The target was a DUF3846 domain-containing protein, or possibly a single domain of it. Its site was a largely helical surface on which small alanine side chains lay among charged glutamates.

The target sequence was: MSLVLRVDTDGGTTLMPWPGDQLQRGLLIRAGVGGPADPGIYHRRAVLHVHGNGQAERLPLNLSAWVLASVWRGFELPYGLYGTVMVTGPQSEALDADLVAEVQAVCEAVAEVRAEWQDRPPVGENAARAELLATGRHARDALRAATA

The binder was a nanobody of 125 residues that began as: QVQLQESGGGLVQAGGSLRLSCTTSGFTSVLYIMSWFRQAPGEEREFVGEIALLDGTTRYADSVKGRFTISRDNAKNTFYLQMNSLKTEDTAVYYCARRLVFRGPPGDTRYHRPWGQGTQVTVSS

Here is the predicted structure of the unmutated complex.
Amino acid sequence: MSLVLRVDTDGGTTLMPWPGDQLQRGLLIRAGVGGPADPGIYHRRAVLHVHGNGQAERLPLNLSAWVLASVWRGFELPYGLYGTVMVTGPQSEALDADLVAEVQAVCEAVAEVRAEWQDRPPVGENAARAELLATGRHARDALRAATA
Amino acid sequence: QVQLQESGGGLVQAGGSLRLSCTTSGFTSVLYIMSWFRQAPGEEREFVGEIALLDGTTRYADSVKGRFTISRDNAKNTFYLQMNSLKTEDTAVYYCARRLVFRGPPGDTRYHRPWGQGTQVTVSS
Repeated sequence: MSLVLRVDTDGGTTLMPWPGDQLQRGLLIRAGVGGPADPGIYHRRAVLHVHGNGQAERLPLNLSAWVLASVWRGFELPYGLYGTVMVTGPQSEALDADLVAEVQAVCEAVAEVRAEWQDRPPVGENAARAELLATGRHARDALRAATA
Repeated sequence: QVQLQESGGGLVQAGGSLRLSCTTSGFTSVLYIMSWFRQAPGEEREFVGEIALLDGTTRYADSVKGRFTISRDNAKNTFYLQMNSLKTEDTAVYYCARRLVFRGPPGDTRYHRPWGQGTQVTVSS
């Protein structure tokens, strides 16, 4: 089954069946992000579709997507990603199954660490970012080791 | 929200056997480790054992090694603690919990969440 992912700002992910019709794909991307979508490319085989005006419209920061982008590009993304993010393959194709698993693993690990912060808050924003980035790298590395 | 529920506790004579179950209510990725702990009255929670979902690797506390076995249902969402050769010292409330494979060392309760409500095991002599 051809699939893409929606990554919500709370870190939840939703698997979405991906239709063959190009017009439907464009509509689903815009519906998912809630407006015009800009592409972010942080992996050769994936596109993160992000609201084109998300910061200006004060959409919430998407920390899971930010971690995913940073881990995939190999270093911290120097800007935020805002709002719901849609993750597809290039040219609006379905996302490869191995990358679907990576998105799910990274997002779930980030959500778990953020839940731990309810009881053990980070000492500051720099510590928080460092912990989330380490978490994302560890999740990706553990998954790749298991599937190698 | 994932929830864990233990079951299978009860009263058993020393030398007997009992099998506990832990059922999850939601998705649990392969990056989790499912753990069993126990707590006797007035004591802190004690690590019993764990199973990694990634590769099935198990670890046990020395006090239960060779007597207890952790396994999983291939249909998923259920994990078991088979307890054999039970001793009165095994009397406790038994809890299941989970942690990410790269967080903690085994037995560090700070990285386990959520926790089940527990099931009582009483071993009589």

Residues were numbered sequentially along each chain, without an antibody numbering scheme. All structures and outcomes were computed rather than measured, each effect coming from a comparison of predicted interfaces. Every step was made from, and judged against, the best design so far, called the reference.

The first step was Leu31Ile in the binder's CDR1 loop, where leucine lay against the target's Ala139 and Ala142. Binding was predicted to improve, and the change was kept. Isoleucine touched target Ala105 and Ala139, while binder Val30 reached target Leu143 and Ala146, and binder Phe27 left target Glu108. Branching nearer the backbone may have reseated the loop on this alanine-rich patch.

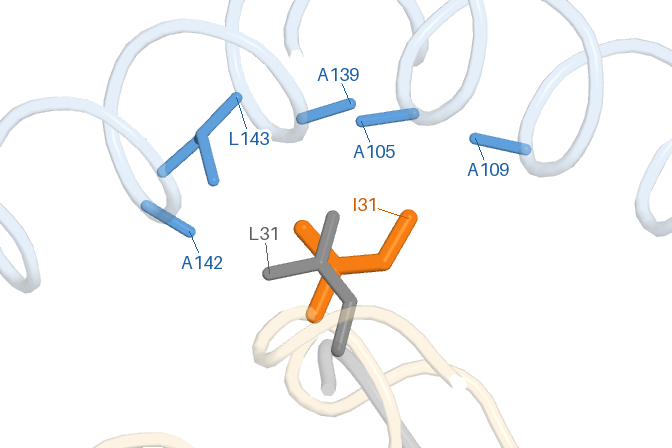
Leu31Ile is shown near target Ala105, Ala139 and Ala142, with the old side chain gray, the new one orange and target residues blue. Each close-up shows one of several predicted models, with close polar atoms joined by dashes; the description keeps to bonds found in a majority of the models.

Leu54Ser replaced a CDR2 leucine that rested on target Ala146. The prediction was a gain, and this variant became the reference. Serine only grazed Ala146, while binder Ile31 added target Ala142 and took over Leu143 from Val30. A smaller, polar residue at this edge perhaps left CDR1 room to settle.

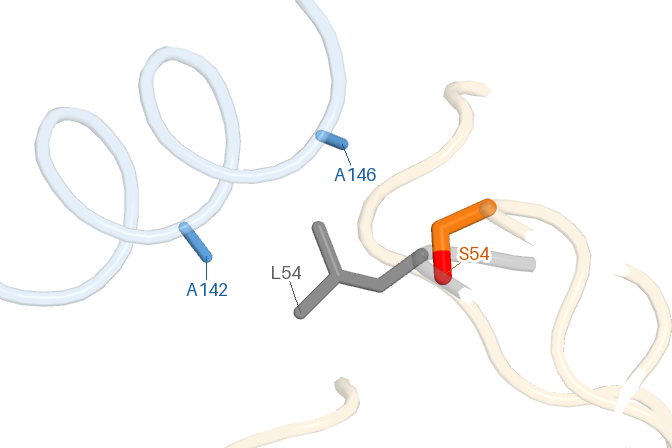
Leu54Ser is shown beside target Ala142 and Ala146.

In CDR3, Arg113Trp changed an arginine that then lay against target Ala115. Computationally, the variant bound less favorably than the reference and was set aside. Tryptophan covered target Glu112 and Ala115, but binder Tyr111 lost target Glu116. A bulky, neutral ring probably suited these acidic surroundings less well than a flexible cation.

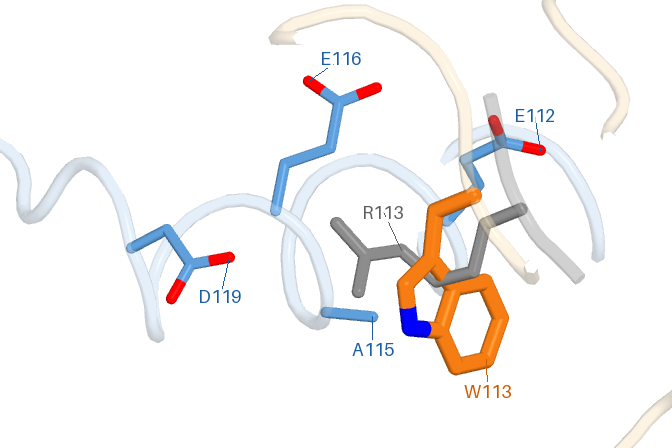
Arg113Trp is shown with target Glu112, Ala115, Glu116 and Asp119.

Thr28Leu altered a CDR1 residue that had no lasting contact with the target. The variant showed essentially unchanged predicted binding, and threonine stayed. Leucine found no partner either, which likely explained the indifference.

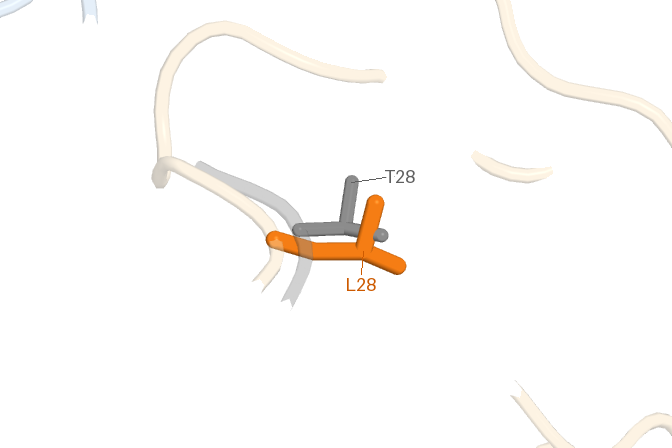
Thr28Leu is shown with no target residue near enough to draw.

Arg98Asn exchanged a CDR3 arginine that formed a salt bridge with target Glu112. Predicted binding worsened greatly, and arginine was retained. The variant could not be placed reliably on the target, so its contacts were unknown. Asparagine, short and neutral, presumably could not replace the ion pair.

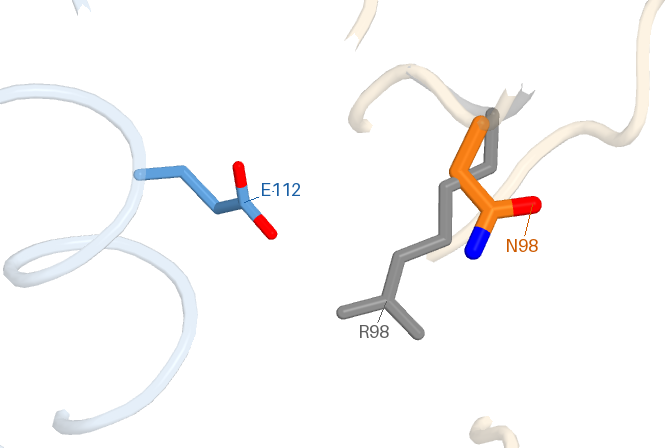
Arg98Asn is shown near target Glu112, with the variant laid onto the reference pose.

The next step combined Ile31Leu with Gly104Pro and Gly107Ser in CDR3. The isoleucine touched target Ala105, Ala139, Ala142 and Leu143, whereas neither glycine had a steady partner. The computed result was a gain, and all three changes were carried forward.

Leu31 now met target Ala105, Glu108 and Ala139, and Pro104 and Ser107 stayed clear of the interface. Binder Arg113 gained target Glu116, while Tyr32 lost its hydrogen bond to target Glu112, Phe102 left target Ala139 and Arg103 left target Val113. Replacing glycines may have stiffened CDR3, but no single change could be credited, including the return to leucine.

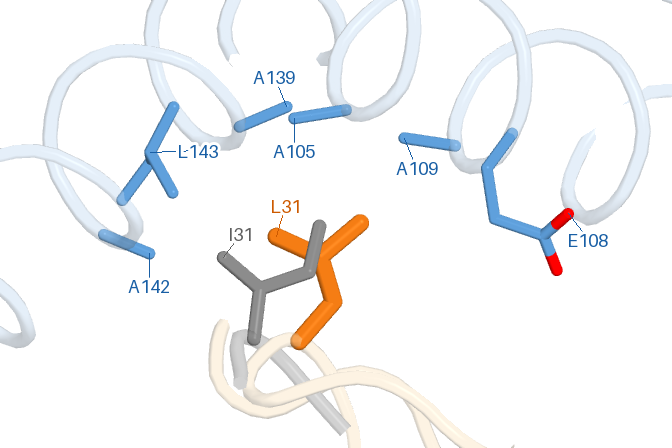
Ile31Leu is shown among target Ala105, Glu108, Ala139, Ala142 and Leu143.

Pro105Gly changed a neighboring CDR3 residue, also without a stable target contact. In the model, the variant bound more favorably than the reference and replaced it. Glycine made no steady contact either, so the contacts did not explain the gain. Backbone freedom beside the new Pro104 was one possible cause.

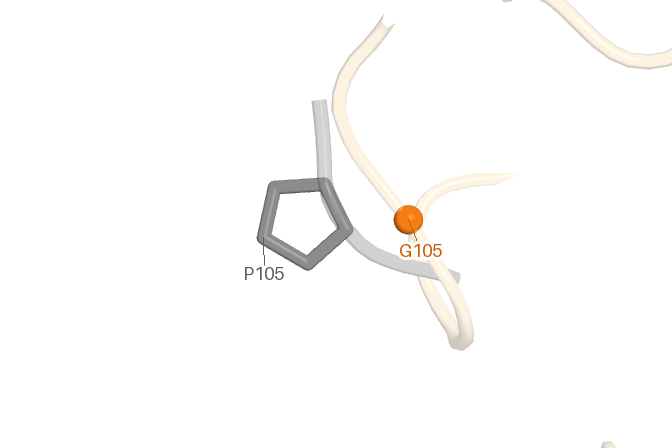
Pro105Gly is shown with no target residue in drawing range.

Tyr32Asn replaced a CDR1 tyrosine that lay across target Glu108 and Glu112 and hydrogen-bonded to Glu108. The variant showed greatly reduced predicted binding and was dropped. Asparagine preserved the hydrogen bond but not the packing. Binder Ser29 gained target Ala105 and Glu108, Leu31 traded target Glu108 for Ala142, Val30 left target Ala146, and Arg103 lost its salt bridge to target Glu131. The ring seemed to provide support that a hydrogen bond alone could not.

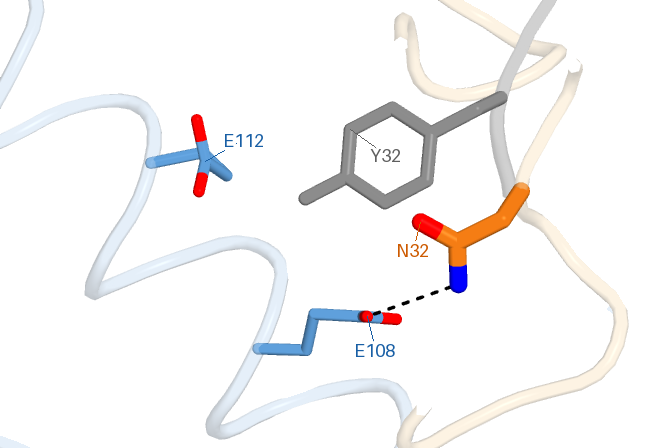
Tyr32Asn is shown against target Glu108 and Glu112.

Thr28Leu was then tried on the newer reference, where the threonine still had no regular partner. Predicted binding held about level, and the change was not adopted. Leucine again made no lasting contact, suggesting that this position lay outside the interface.

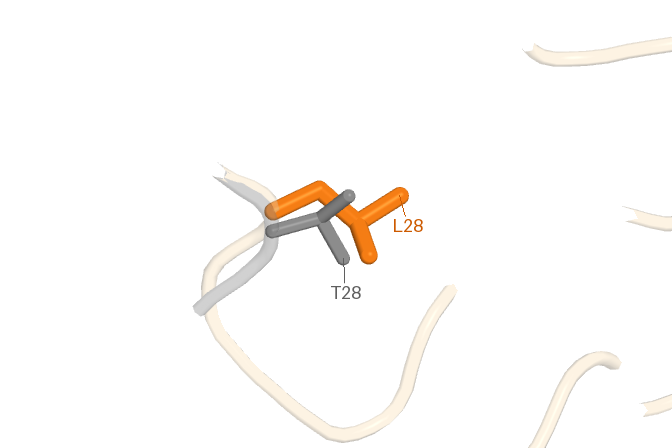
Thr28Leu is shown without target residues, none being close enough.

Phe102Thr changed the CDR3 phenylalanine that rested on target Thr135 and His138. The prediction was a heavy loss, and the reference stood. No dependable binding arrangement emerged. Threonine was probably too small to cover the surface that the ring had occupied.

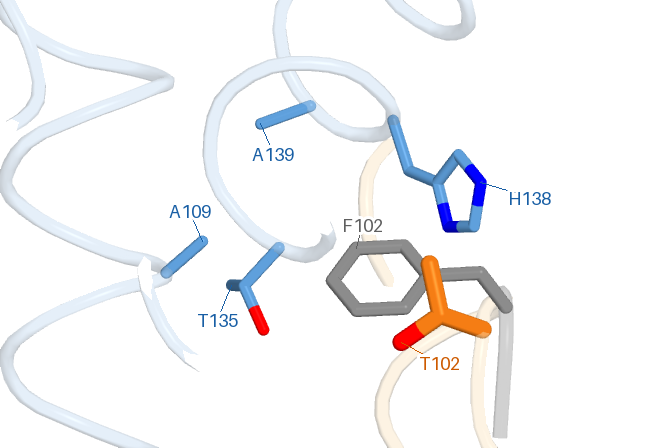
Phe102Thr is shown with target Ala109, Thr135, His138 and Ala139.

Phe102Lys put a long, charged side chain in place of the same ring on Thr135 and His138. Computationally, this variant bound far less favorably and was discarded. Lysine reached only His138, and binder Arg110 lost a backbone hydrogen bond to target Arg120. Together with the threonine result, this suggested a need for a broad nonpolar face, which length alone did not supply.

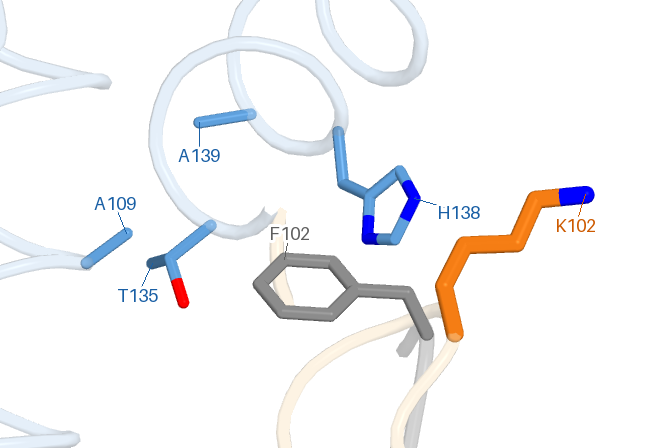
Phe102Lys is shown near target Thr135, His138 and Ala139.

Ser54Asn enlarged the CDR2 serine that just brushed target Ala146. The variant showed about the same predicted binding, so serine remained. Asparagine sat more fully on Ala146 and binder Val30 gained target Leu143, but binder Leu100 lost target Ala109. These small shifts may have offset one another.

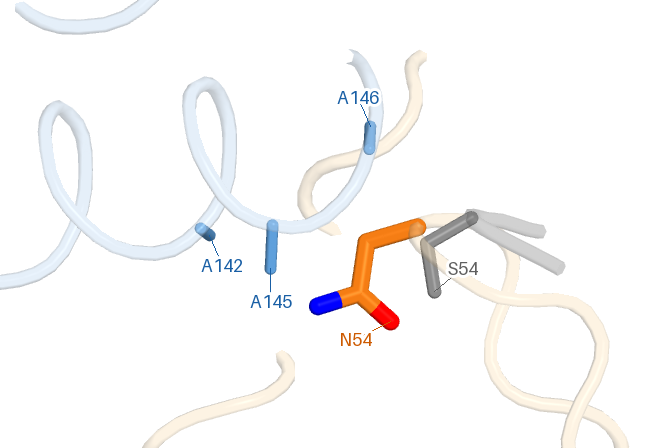
Ser54Asn is shown beside target Ala142, Ala145 and Ala146.

Arg113His replaced an arginine that by now ran along target Glu112, Ala115 and Glu116 and formed a salt bridge with Glu112. Modelled binding worsened sharply, and the change was rejected. Histidine offered only a hydrogen bond to Glu112. Binder Ser29 gained a hydrogen bond to target Glu108, but Arg110 lost its bond to target Arg120. Like tryptophan, the mostly neutral histidine apparently could not match arginine's combination of reach and charge.

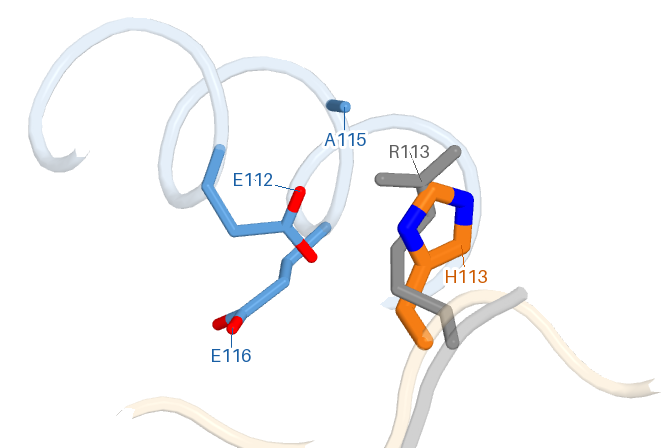
Arg113His is shown with target Glu112, Ala115 and Glu116.

Ser54Tyr introduced an aromatic ring where serine skimmed target Ala146. The computed verdict was a large loss, and serine was kept. Tyrosine lay against Ala146, while the backbone bond from binder Arg110 to target Arg120 disappeared. Since serine had outperformed leucine and roughly matched asparagine, bulk here probably disturbed the seating of the binder.

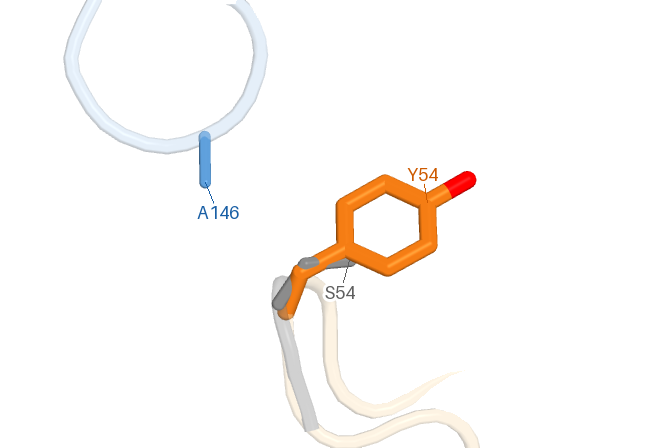
Ser54Tyr is shown next to target Ala146.

Leu31Ile, Tyr32Phe and Tyr111Gly were made together. On the target, Leu31 touched Ala105, Glu108, Ala109 and Ala139; Tyr32 engaged Glu108 and Glu112; and Tyr111, in CDR3, leaned on Arg120. The variant was computed to bind far less favorably than the reference and was not kept.

Ile31 met target Ala105, Ala139, Ala142 and Leu143, Phe32 kept the packing without the hydrogen bond, and Gly111 merely grazed target Glu116. Binder Phe27 and Ser29 reached target Gln104 and Ala105, respectively, but Arg110 lost its bond to target Arg120. Either the missing hydroxyl or the loosened hold on Arg120 could have contributed, but the effects could not be separated.

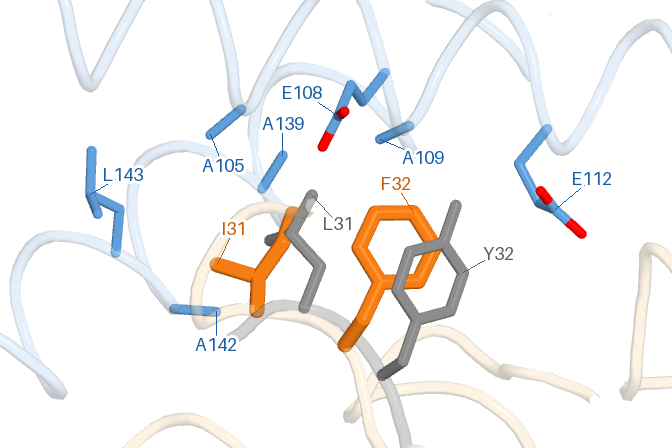
Leu31Ile and Tyr32Phe are shown with target Ala105, Glu108, Glu112, Ala139 and Leu143.

Another step joined Ser29Asn, Phe102Thr and Arg113Lys. Ser29, in CDR1, scarcely reached target Glu108, Phe102 covered target Thr135 and His138, and Arg113 spanned target Glu112, Ala115 and Glu116. The variant showed much weaker predicted binding and was abandoned. Its placement was too uncertain to assign contacts. Phe102Thr had been very costly alone and may have sufficed, leaving the effects of the other changes unknown.

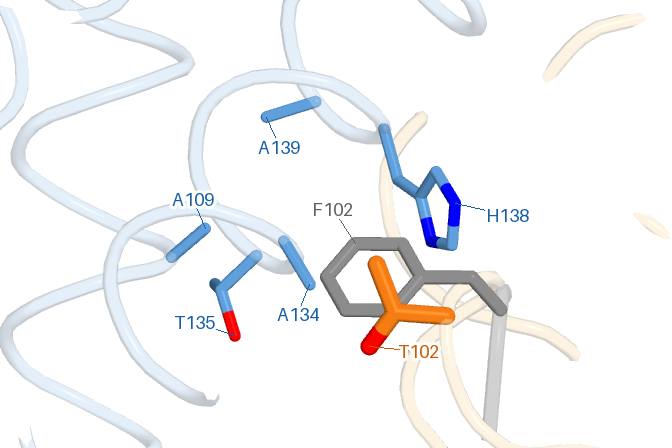
Phe102Thr is shown among target Ala134, Thr135, His138 and Ala139.

Arg98Ala, Leu100Ala and Arg113Ala shortened the CDR3 side chains around target Glu112. Both arginines formed salt bridges with it, and Leu100 lay against it and target Ala109. Predicted binding fell steeply, and the reference was unchanged. No trustworthy complex was obtained. Removing both charge pairing and nonpolar cover from Glu112 was a plausible cause, although the share of each change was unresolved.

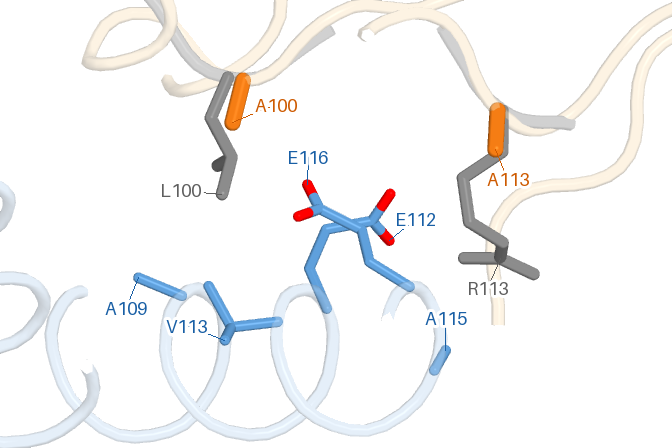
Arg113Ala and Leu100Ala are shown near target Ala109, Glu112, Ala115 and Glu116, with the variant laid onto the reference pose.

Arg103Asn changed a CDR3 arginine that formed salt bridges with target Glu116 and Glu131 while lying near the like charge of target Arg120. The prediction was a severe loss, and arginine stayed. The model gave no reliable position for this variant. The salt bridges had probably been worth more than any relief from repulsion.

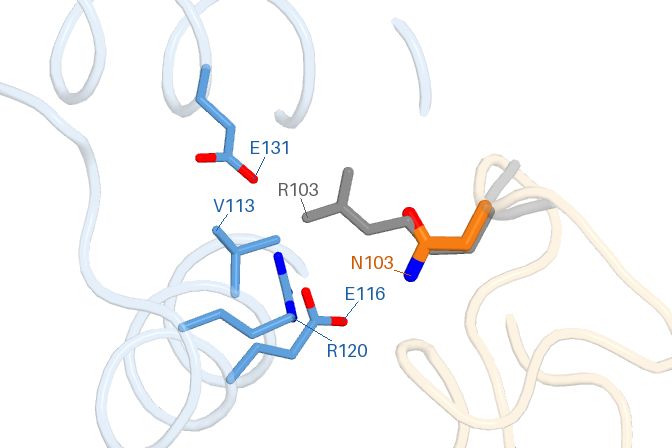
Arg103Asn is shown near target Val113, Glu116, Arg120 and Glu131, with the variant superposed on the reference pose.

The best design overall was the reference established by Pro105Gly, which also carried Leu54Ser, Gly104Pro and Gly107Ser. It was predicted to bind far better than the start, with a confidently modelled interface.

Its sequence was: QVQLQESGGGLVQAGGSLRLSCTTSGFTSVLYIMSWFRQAPGEEREFVGEIALSDGTTRYADSVKGRFTISRDNAKNTFYLQMNSLKTEDTAVYYCARRLVFRPGPSDTRYHRPWGQGTQVTVSS

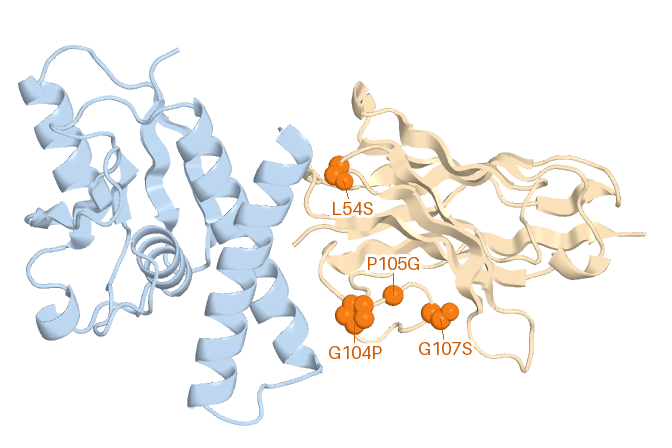
The final complex is shown with the target pale blue, the binder pale orange and the side chains that differ from the start as orange spheres.

The predictions favored a binder that met the target's glutamates with long, positive side chains: Arg98 and Arg113 at Glu112, and Arg103 between Glu116 and Glu131. They also favored aromatic rings, with Tyr32 across target Glu108 and Glu112 and Phe102 on target Thr135 and His138. Aliphatic residues at binder positions 30, 31 and 100 covered the target's alanines, with leucine and isoleucine each serving at 31 in an improved design. Binder Arg110 and Tyr111 held target Arg120, although neither was tested alone.

At the margins, the predictions preferred a small polar residue at binder position 54 and the combination of Pro104, Gly105 and Ser107 in CDR3, and they did not distinguish threonine from leucine at 28. They disfavored bulk at 54, neutral replacements for Arg98, Arg103 or Arg113, and removal of the ring at 32 or 102.